Reading an antibody interface on an HNH domain protein

The binder covers a stretch of loop and parts of the neighbouring helices and strands on an HNH domain-containing protein from Chryseobacterium artocarpi. This surface mixes charged side chains with small polar and hydrophobic ones. All structures and binding effects described here come from computation, not experiment.

Target sequence: MDSPEWKAKRQLVFERDENLCQECKSAPAFHVHHLTYANIFNEKLEDLLSVCAECHSKIHHQELMDKINSLKERK

Starting antibody Fv: VH: QVQLVQSGAEVKKPGASVKVSCKASGYTFTEFVMNWVRQAPGQGLEWMGWIGPMNGLANYAQKVQGRVTMTADTSTSTAYMDLRSLRSDDTAVYYCARYVHPSSSSSDDRGDVWGQGTTVTVSS VL: DIVMTQTPLSLSVTPGQPASISCKSSQSLVSRLGLTFLYWYLQKPGQPPQLLIYEVSKRASGVPDRFSGSGSGTDFTLKISRVEAEDVGIYYCMQKGKTPYTFGQGTKVEIK

Computed backbone of the complex, before any changes:
Amino acid sequence: MDSPEWKAKRQLVFERDENLCQECKSAPAFHVHHLTYANIFNEKLEDLLSVCAECHSKIHHQELMDKINSLKERK
Amino acid sequence: QVQLVQSGAEVKKPGASVKVSCKASGYTFTEFVMNWVRQAPGQGLEWMGWIGPMNGLANYAQKVQGRVTMTADTSTSTAYMDLRSLRSDDTAVYYCARYVHPSSSSSDDRGDVWGQGTTVTVSS
Amino acid sequence: DIVMTQTPLSLSVTPGQPASISCKSSQSLVSRLGLTFLYWYLQKPGQPPQLLIYEVSKRASGVPDRFSGSGSGTDFTLKISRVEAEDVGIYYCMQKGKTPYTFGQGTKVEIK
Repeated sequence: MDSPEWKAKRQLVFERDENLCQECKSAPAFHVHHLTYANIFNEKLEDLLSVCAECHSKIHHQELMDKINSLKERK
Repeated sequence: QVQLVQSGAEVKKPGASVKVSCKASGYTFTEFVMNWVRQAPGQGLEWMGWIGPMNGLANYAQKVQGRVTMTADTSTSTAYMDLRSLRSDDTAVYYCARYVHPSSSSSDDRGDVWGQGTTVTVSS
Repeated sequence: DIVMTQTPLSLSVTPGQPASISCKSSQSLVSRLGLTFLYWYLQKPGQPPQLLIYEVSKRASGVPDRFSGSGSGTDFTLKISRVEAEDVGIYYCMQKGKTPYTFGQGTKVEIK
């Protein structure tokens, strides 16, 4: 959102994904989701995915729940 | 209840244009793209494209690229498909469809919604 | 374009007997997220298509559990464990892996 480089990359991801959510294939793209943070600040297009608002929220909720469950397993 | 209601049947001559409407109700219109699918008599289904209602961005099947314009009016929750330079092989039933969203919490949203279909007949 | 090939194209079934329809895609339908965008539709006479199965094996809302889908990659199967009179119509597989989205040729299912 902030840098010109990120804005350009975000636009390339939306264009690659036809402005459609790649999780559901039913809703417009709204966010760019990182499939990995291994290359943060030098993101490759293959690391990025267009998602709609609802899928973005569900993915982040699931990631949070996985982290919580991982911590419970350490007990 | 979610429904899509389409405009009525059309009879056209070759070279004319047709504009089919699809009015949505029972869901947030801007949250889904609207797809258009046609079916020639006795034939299978052919996807034509989709329109994003909020951003106005469309994706068209190459076979109809250049002859079709898909639009949406968010104030009336209505999608439109305008097909120009009609040919006899454009004779078909035209459907609008909102495809399933697997992330929805509502059981009603775990399916597609299709319009009733609009018959367009192109004959000289 | 991804070609979707269904077999058989026509099927005549005794009521209460199982039915199976094959769908093969010319390319893998697996996305970068590991999802497979393969769908099954039933078009009953005089009606629009209705979704039966999404993402290979997930039943749409209201679809009876006698319908099941399976498969992976390029080979997919729809099974009806006990065909009923209301199951008559044309079945289509459909892919949303790559535009243009494409349907199979259809399989007409009849009761004999």

Numbering is sequential along each chain. Binder residues are labelled heavy or light, and unlabelled contact partners belong to the target. Each round modifies the running best, initially the starting design, and is compared with it.

1. Heavy Val33 to Phe comes with light Lys96 to Asp and light Tyr101 to Ser. The valine rests against target Leu20 and Pro28 and bonds to Ser26, backbone to backbone. The lysine's backbone bonds to Lys25, and the tyrosine grazes Leu20 and Lys25. The set is predicted to destabilize the complex greatly. No reliable binding arrangement emerges, so crowding by the phenylalanine is only a guess.

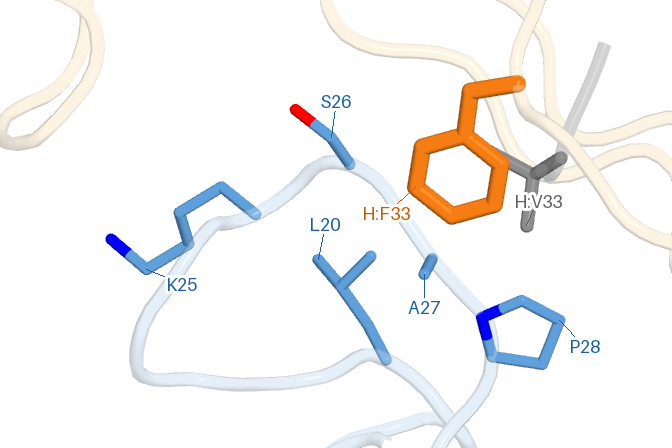
Heavy Val33 to Phe near target Leu20, Ser26 and Pro28, with old side chains gray, new ones orange and target residues blue throughout the close-ups. Only one of the repeated predictions is pictured each time, with dashes for its possible hydrogen bonds; the text goes by what most predictions agree on, which may be fewer bonds.

2. The substitutions are heavy Val33 to Ala, His101 to Arg and Ser103 to Phe. Val33 lies against target Leu20 and Pro28, His101 against Cys24 and Glu54, and Ser103 against Lys58, to which its backbone bonds. The modelled interaction gets weaker. Arginine forms a salt bridge with Glu54, and phenylalanine reaches Glu23 and Cys55. These gains may not repay the loss of valine's packing and the bond to Lys58.

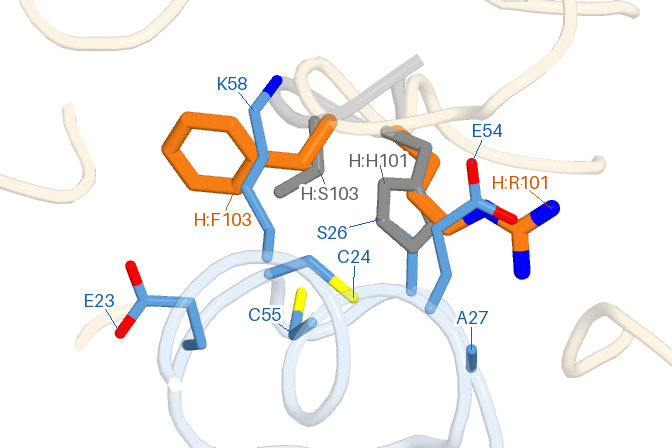
Heavy His101 to Arg and Ser103 to Phe with target Glu23, Cys24, Glu54, Cys55 and Lys58.

3. Heavy Val100, whose backbone bonds to target Ser26, becomes Asp, while light Tyr101, at the fringe of Leu20 and Lys25, becomes Val. The pair is predicted to be deleterious. Aspartate keeps the bond, but the new valine falls short of the target, and light Lys96 switches its bond from Lys25 to Ser26. An unpartnered charge or the missing ring could be responsible.

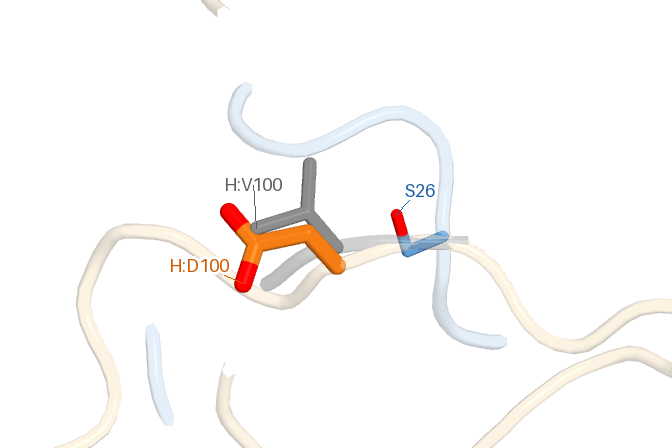
Heavy Val100 to Asp beside target Ser26.

4. Heavy Val33 to Ala is paired with heavy His101 to Pro, replacing side chains that meet target Leu20 and Pro28, and Cys24 and Glu54, respectively. The predicted damage is severe. The model cannot place the binder with confidence. Since the alanine allowed a placement in round 2, suspicion falls on proline, which may distort heavy CDR3.

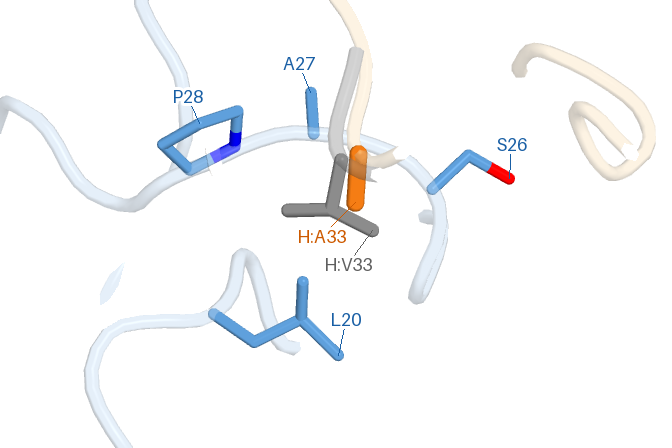
Heavy Val33 to Ala with target Leu20, Ser26, Ala27 and Pro28.

5. This round combines heavy Asn55 to Asp, heavy Asn59 to Ala and light Lys96 to Val. Asn55 has no lasting contact, Asn59 hydrogen-bonds to target Glu18, and the Lys96 backbone bonds to Lys25. Together they are predicted to destabilize the complex. Valine keeps its bond and leans on Lys25, while aspartate only brushes Asn19. Alanine cannot supply the bond to Glu18, a plausible cost.

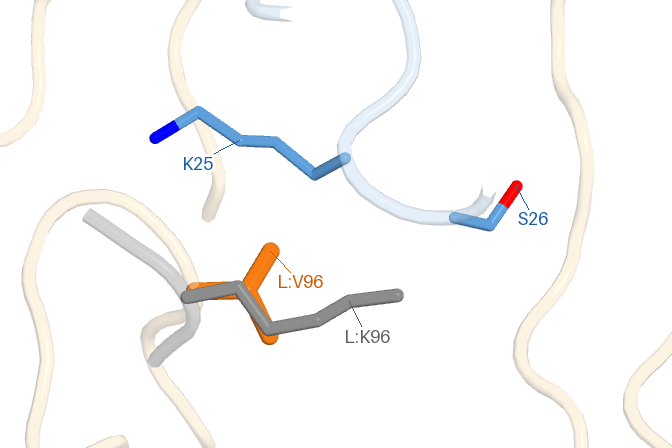
Light Lys96 to Val with target Lys25 and Ser26.

6. Heavy Asn55, which stands clear of the target, changes to Val, and light Tyr101, lightly touching target Leu20 and Lys25, changes to Thr. A weaker modelled interaction results. Neither new residue engages the target, although contacts appear elsewhere, including a salt bridge from heavy Arg110 to Glu54. The contacts do not explain the decline, but the light-chain ring may support neighbouring loops.

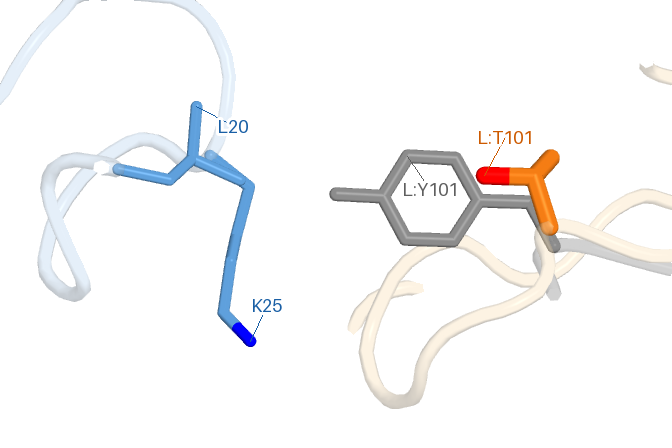
Light Tyr101 to Thr with target Leu20 and Lys25.

7. Heavy Thr30 to Asn joins heavy Ser103 to Pro and Ser105 to Asp. Thr30 skims target Pro28, Ser103 bonds to Lys58, and Ser105 skims Glu54. The combination is predicted to be damaging. Proline loses the bond, the other new residues make no stable contact, and heavy Glu31 ends up near Glu54. The lost bond and repulsion between acids may both contribute.

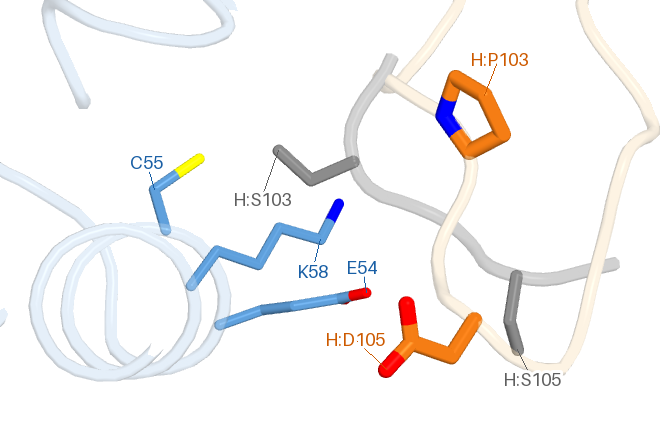
Heavy Ser103 to Pro and Ser105 to Asp with target Glu54, Cys55 and Lys58.

8. Heavy Val100 to Gln and light Lys96 to Asp alter residues whose backbones bond to target Ser26 and Lys25, respectively. This is predicted to be strongly deleterious. There is no trustworthy docked structure to inspect. Round 1 shares the aspartate and the result, suggesting that it fits poorly despite the nearby target lysine, though it is never tested alone.

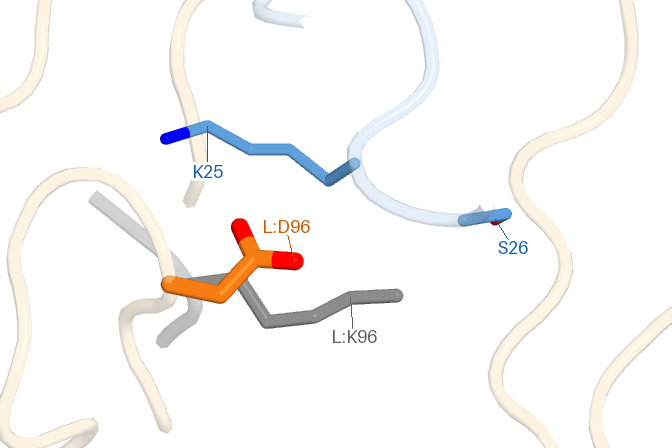
Light Lys96 to Asp with target Lys25 and Ser26.

9. Light Leu33 to Thr accompanies light Leu35 to Tyr. Both leucines rest against target Glu23, and the first also meets Leu49. The pair is predicted to be neutral, and the running best stands. Both new hydroxyls bond to Glu23, but the Leu49 contact disappears. Polar gains may simply balance lost hydrophobic packing.

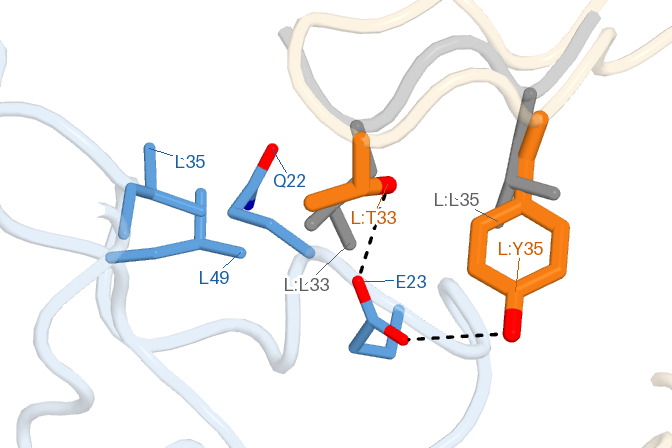
Light Leu33 to Thr and Leu35 to Tyr with target Gln22, Glu23, Leu35 and Leu49.

10. Light Leu33, against target Glu23 and Leu49, becomes Arg, and light Phe37, against Lys25, becomes Ile. The modelled interaction is essentially unchanged, and neither substitution is kept. Arginine forms a salt bridge with Glu23 and extends to target Leu35 and Ile59, while isoleucine hardly reaches Lys25. The gain and loss may cancel.

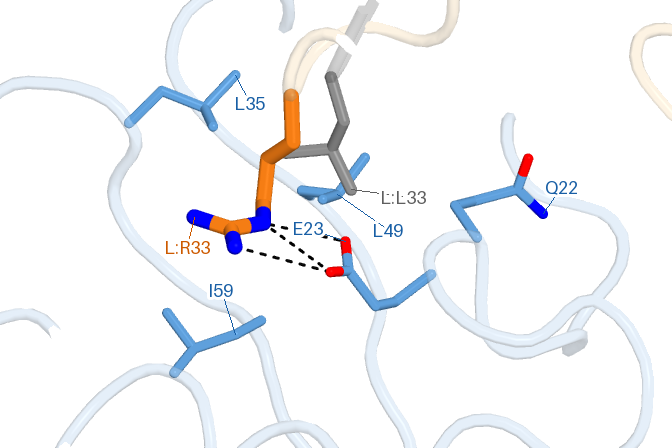
Light Leu33 to Arg with target Glu23, Leu35, Leu49 and Ile59.

11. Heavy Gly52 to Ile comes with light Gly97 to Glu. The first glycine has no lasting target contact, and the second just grazes target Lys25. The pair is predicted to stabilize the complex and becomes the running best. Isoleucine settles against Asn19 and Pro28, and the glutamate's backbone bonds to Lys25. Heavy Met54 now meets Pro28, while heavy Val33 shifts from Pro28 to Ser26 and Ala27. Filling vacant space probably helps, though either substitution could be responsible.

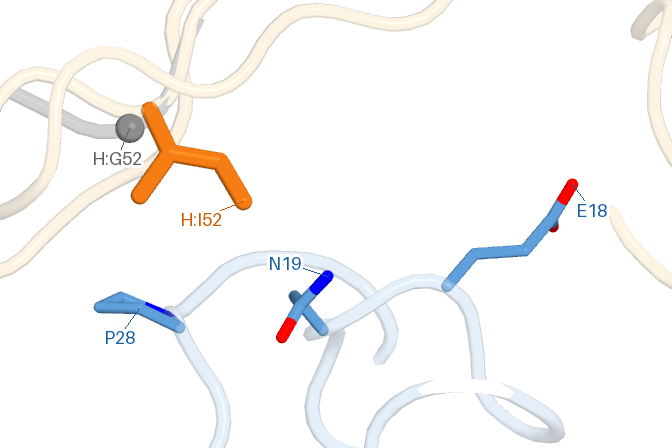
Heavy Gly52 to Ile with target Glu18, Asn19 and Pro28.

12. The substitutions are heavy Glu31 to Asp, Met34 to Ile and Ser103 to Leu. Glu31 brushes target Ser26 through Pro28, Met34 has no stable contact, and Ser103 now touches Cys55 while its backbone bonds to Lys58. The modelled interaction gets stronger, and this design takes over as the running best. Leucine lies against Glu23, Cys55 and Lys58 and keeps the bond, while heavy Ser105 also bonds to Lys58. The other new residues add no contacts, making leucine the likeliest, though unproven, contributor.

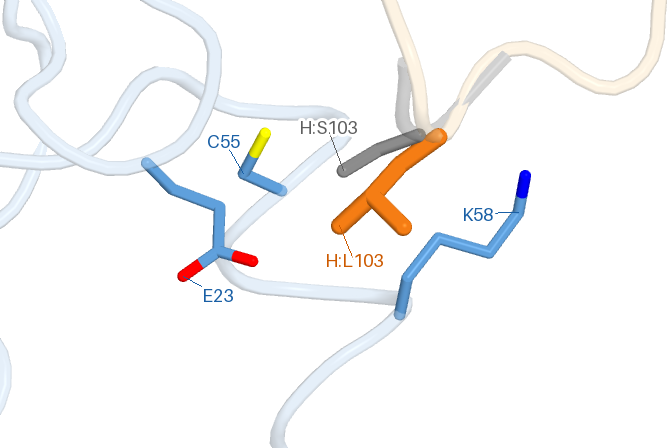
Heavy Ser103 to Leu with target Glu23, Cys55 and Lys58.

13. Heavy Leu57 to Asn, heavy His101 to Arg and light Tyr101 to Phe come together. Leu57 meets target Asn19, His101 meets Cys24 and Glu54, and Tyr101 skims Leu20 and Lys25. The set is predicted to be tolerated, without gain, and is not kept. Arginine adds Cys55 but forms no salt bridge, the Asn19 contact loosens, and heavy Leu103 loses its bond to Lys58. These may offset one another. Phenylalanine preserves the ring missing in rounds 1, 3 and 6.

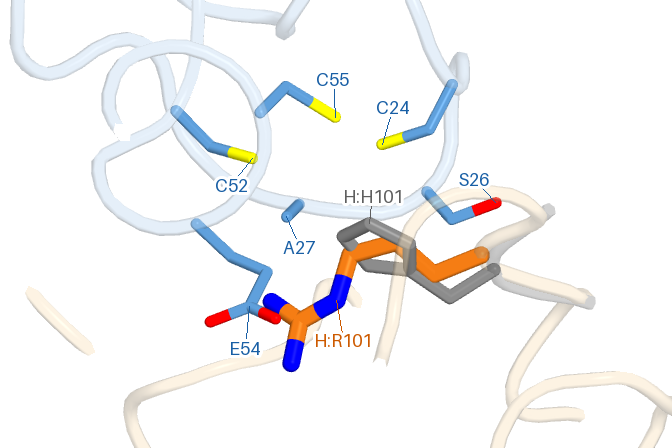
Heavy His101 to Arg with target Cys24, Cys52, Glu54 and Cys55.

14. Heavy Val100, bonded through its backbone to target Ser26, becomes Phe, and heavy Ser104, close to Glu54 and Lys58, becomes Asp. These substitutions are predicted to destabilize the complex. The Ser26 bond survives, but aspartate makes no contact, and heavy Leu103 and Ser105 lose backbone bonds to Lys58 and Glu54. Bulk or charge repulsion may displace the loop.

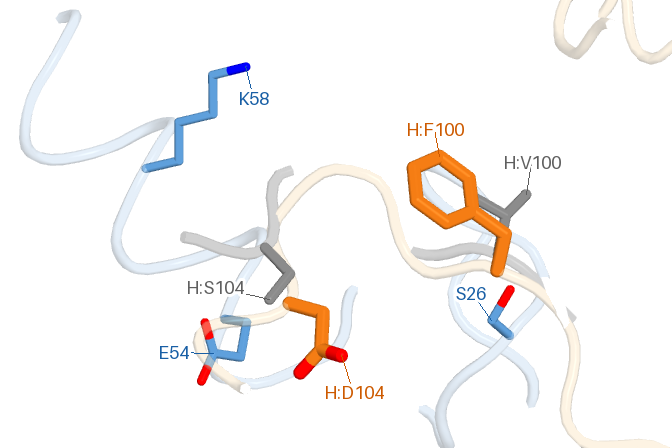
Heavy Val100 to Phe and Ser104 to Asp with target Ser26, Glu54 and Lys58.

15. Heavy Val33 to Ala joins heavy Leu57 to Asn and Leu103 to Tyr. Val33 touches target Leu20, Ser26 and Ala27, Leu57 touches Asn19, and Leu103 covers Glu23, Cys55 and Lys58. The predicted effect is deleterious. Asparagine keeps its contact and tyrosine bonds to Glu23, but valine's packing and the bonds to Lys58 vanish, probably outweighing that gain.

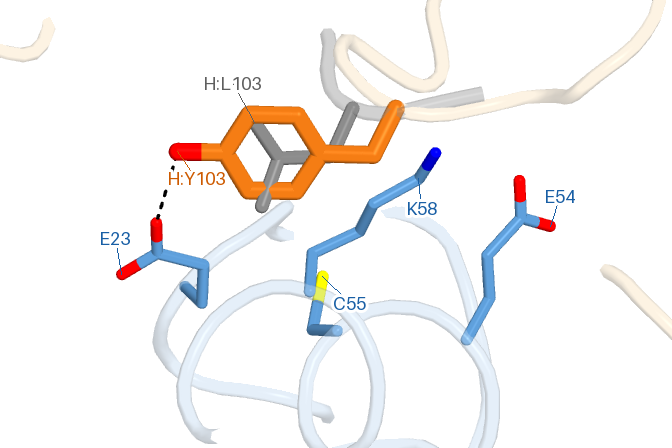
Heavy Leu103 to Tyr with target Glu23, Glu54, Cys55 and Lys58.

16. Heavy Phe32, against target Ser26, changes to Asp, and heavy His101, against Cys24 and Glu54, changes to Val. The modelled interaction gets much weaker. Both replacements merely graze the target, and heavy Val100, Pro102 and Leu103 lose contacts with Ser26, Cys24 and Glu23. Removing both rings appears to unseat heavy CDR3.

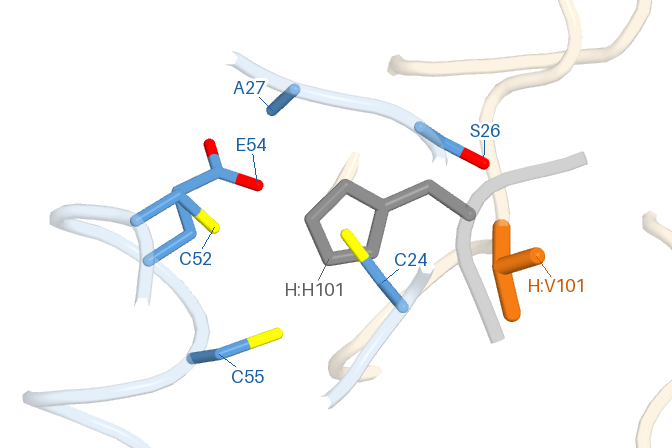
Heavy His101 to Val with target Cys24, Ser26 and Glu54.

17. Heavy Leu103 to Phe is paired with light Arg32 to Gly. The leucine covers target Glu23, Cys55 and Lys58, while the arginine bonds to the backbone of Glu46 and Leu48 and sits near Arg16. The pair is predicted to be damaging. Phenylalanine keeps the packing but not the Lys58 bond, and glycine contacts nothing. Relief from repulsion by Arg16 apparently cannot repay the lost bonds.

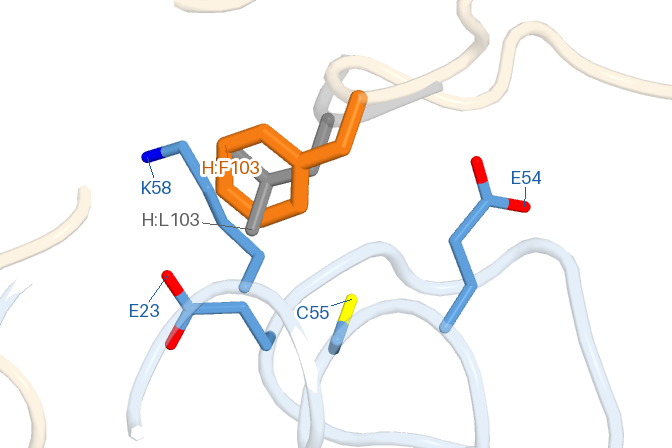
Heavy Leu103 to Phe with target Glu23, Glu54, Cys55 and Lys58.

18. Heavy Val33 to Ala and heavy Leu103 to Tyr return, now with light Leu35 to Arg. The old residues meet target Leu20, Ser26 and Ala27; Glu23, Cys55 and Lys58; and Glu23, respectively. The set is predicted to be neutral and is not kept. Tyrosine bonds to Glu23 and arginine forms a salt bridge with it, while heavy CDR3 loses bonds to Ser26, Glu54 and Lys58. The bridge may compensate, although round 15 also differs at heavy position 57.

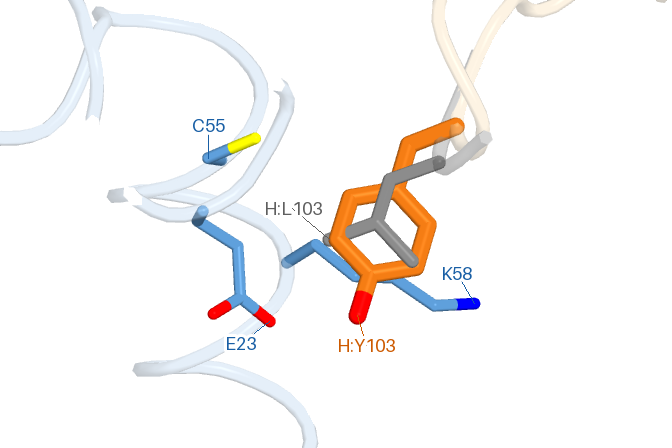
Heavy Leu103 to Tyr with target Glu23, Cys55 and Lys58.

The overall best is the round 12 design, carrying heavy Glu31 to Asp, Met34 to Ile, Gly52 to Ile and Ser103 to Leu, plus light Gly97 to Glu. Its predicted interaction is far stronger than the starting design's, with moderate confidence in the modelled interface.

Final sequence: VH: QVQLVQSGAEVKKPGASVKVSCKASGYTFTDFVINWVRQAPGQGLEWMGWIIPMNGLANYAQKVQGRVTMTADTSTSTAYMDLRSLRSDDTAVYYCARYVHPLSSSSDDRGDVWGQGTTVTVSS VL: DIVMTQTPLSLSVTPGQPASISCKSSQSLVSRLGLTFLYWYLQKPGQPPQLLIYEVSKRASGVPDRFSGSGSGTDFTLKISRVEAEDVGIYYCMQKEKTPYTFGQGTKVEIK

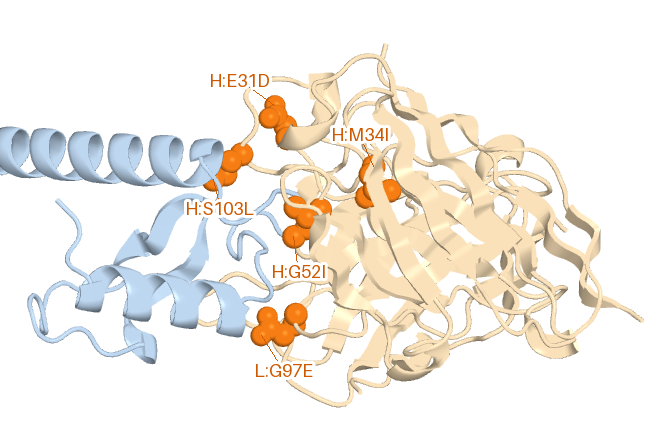
The final complex, with the target pale blue, the binder pale orange and side chains that differ from the start as orange spheres.

For this target, the predictions favor hydrophobic packing around a network of backbone hydrogen bonds, although no substitution is tested alone. Heavy positions 33, 99 and 100 hold target Ser26, and light 96 and 97 hold Lys25. Favored side chains are valine at heavy 33 and 100, isoleucine at heavy 52 against Asn19 and Pro28, and leucine at heavy 103, which covers Glu23 and Cys55 while keeping the Lys58 bond that aromatic replacements lose.

The predictions also favor keeping rings at heavy 32 and light 101, histidine or perhaps arginine at heavy 101, a hydrogen-bond donor for target Glu18 at heavy 59, and arginine at light 32. Light 33 and 35 accept polar or basic partners for target Glu23 without a net predicted gain. Best avoided, on this evidence, are new prolines or aspartates in heavy CDR3, aspartate at light 96, and small replacements for the rings.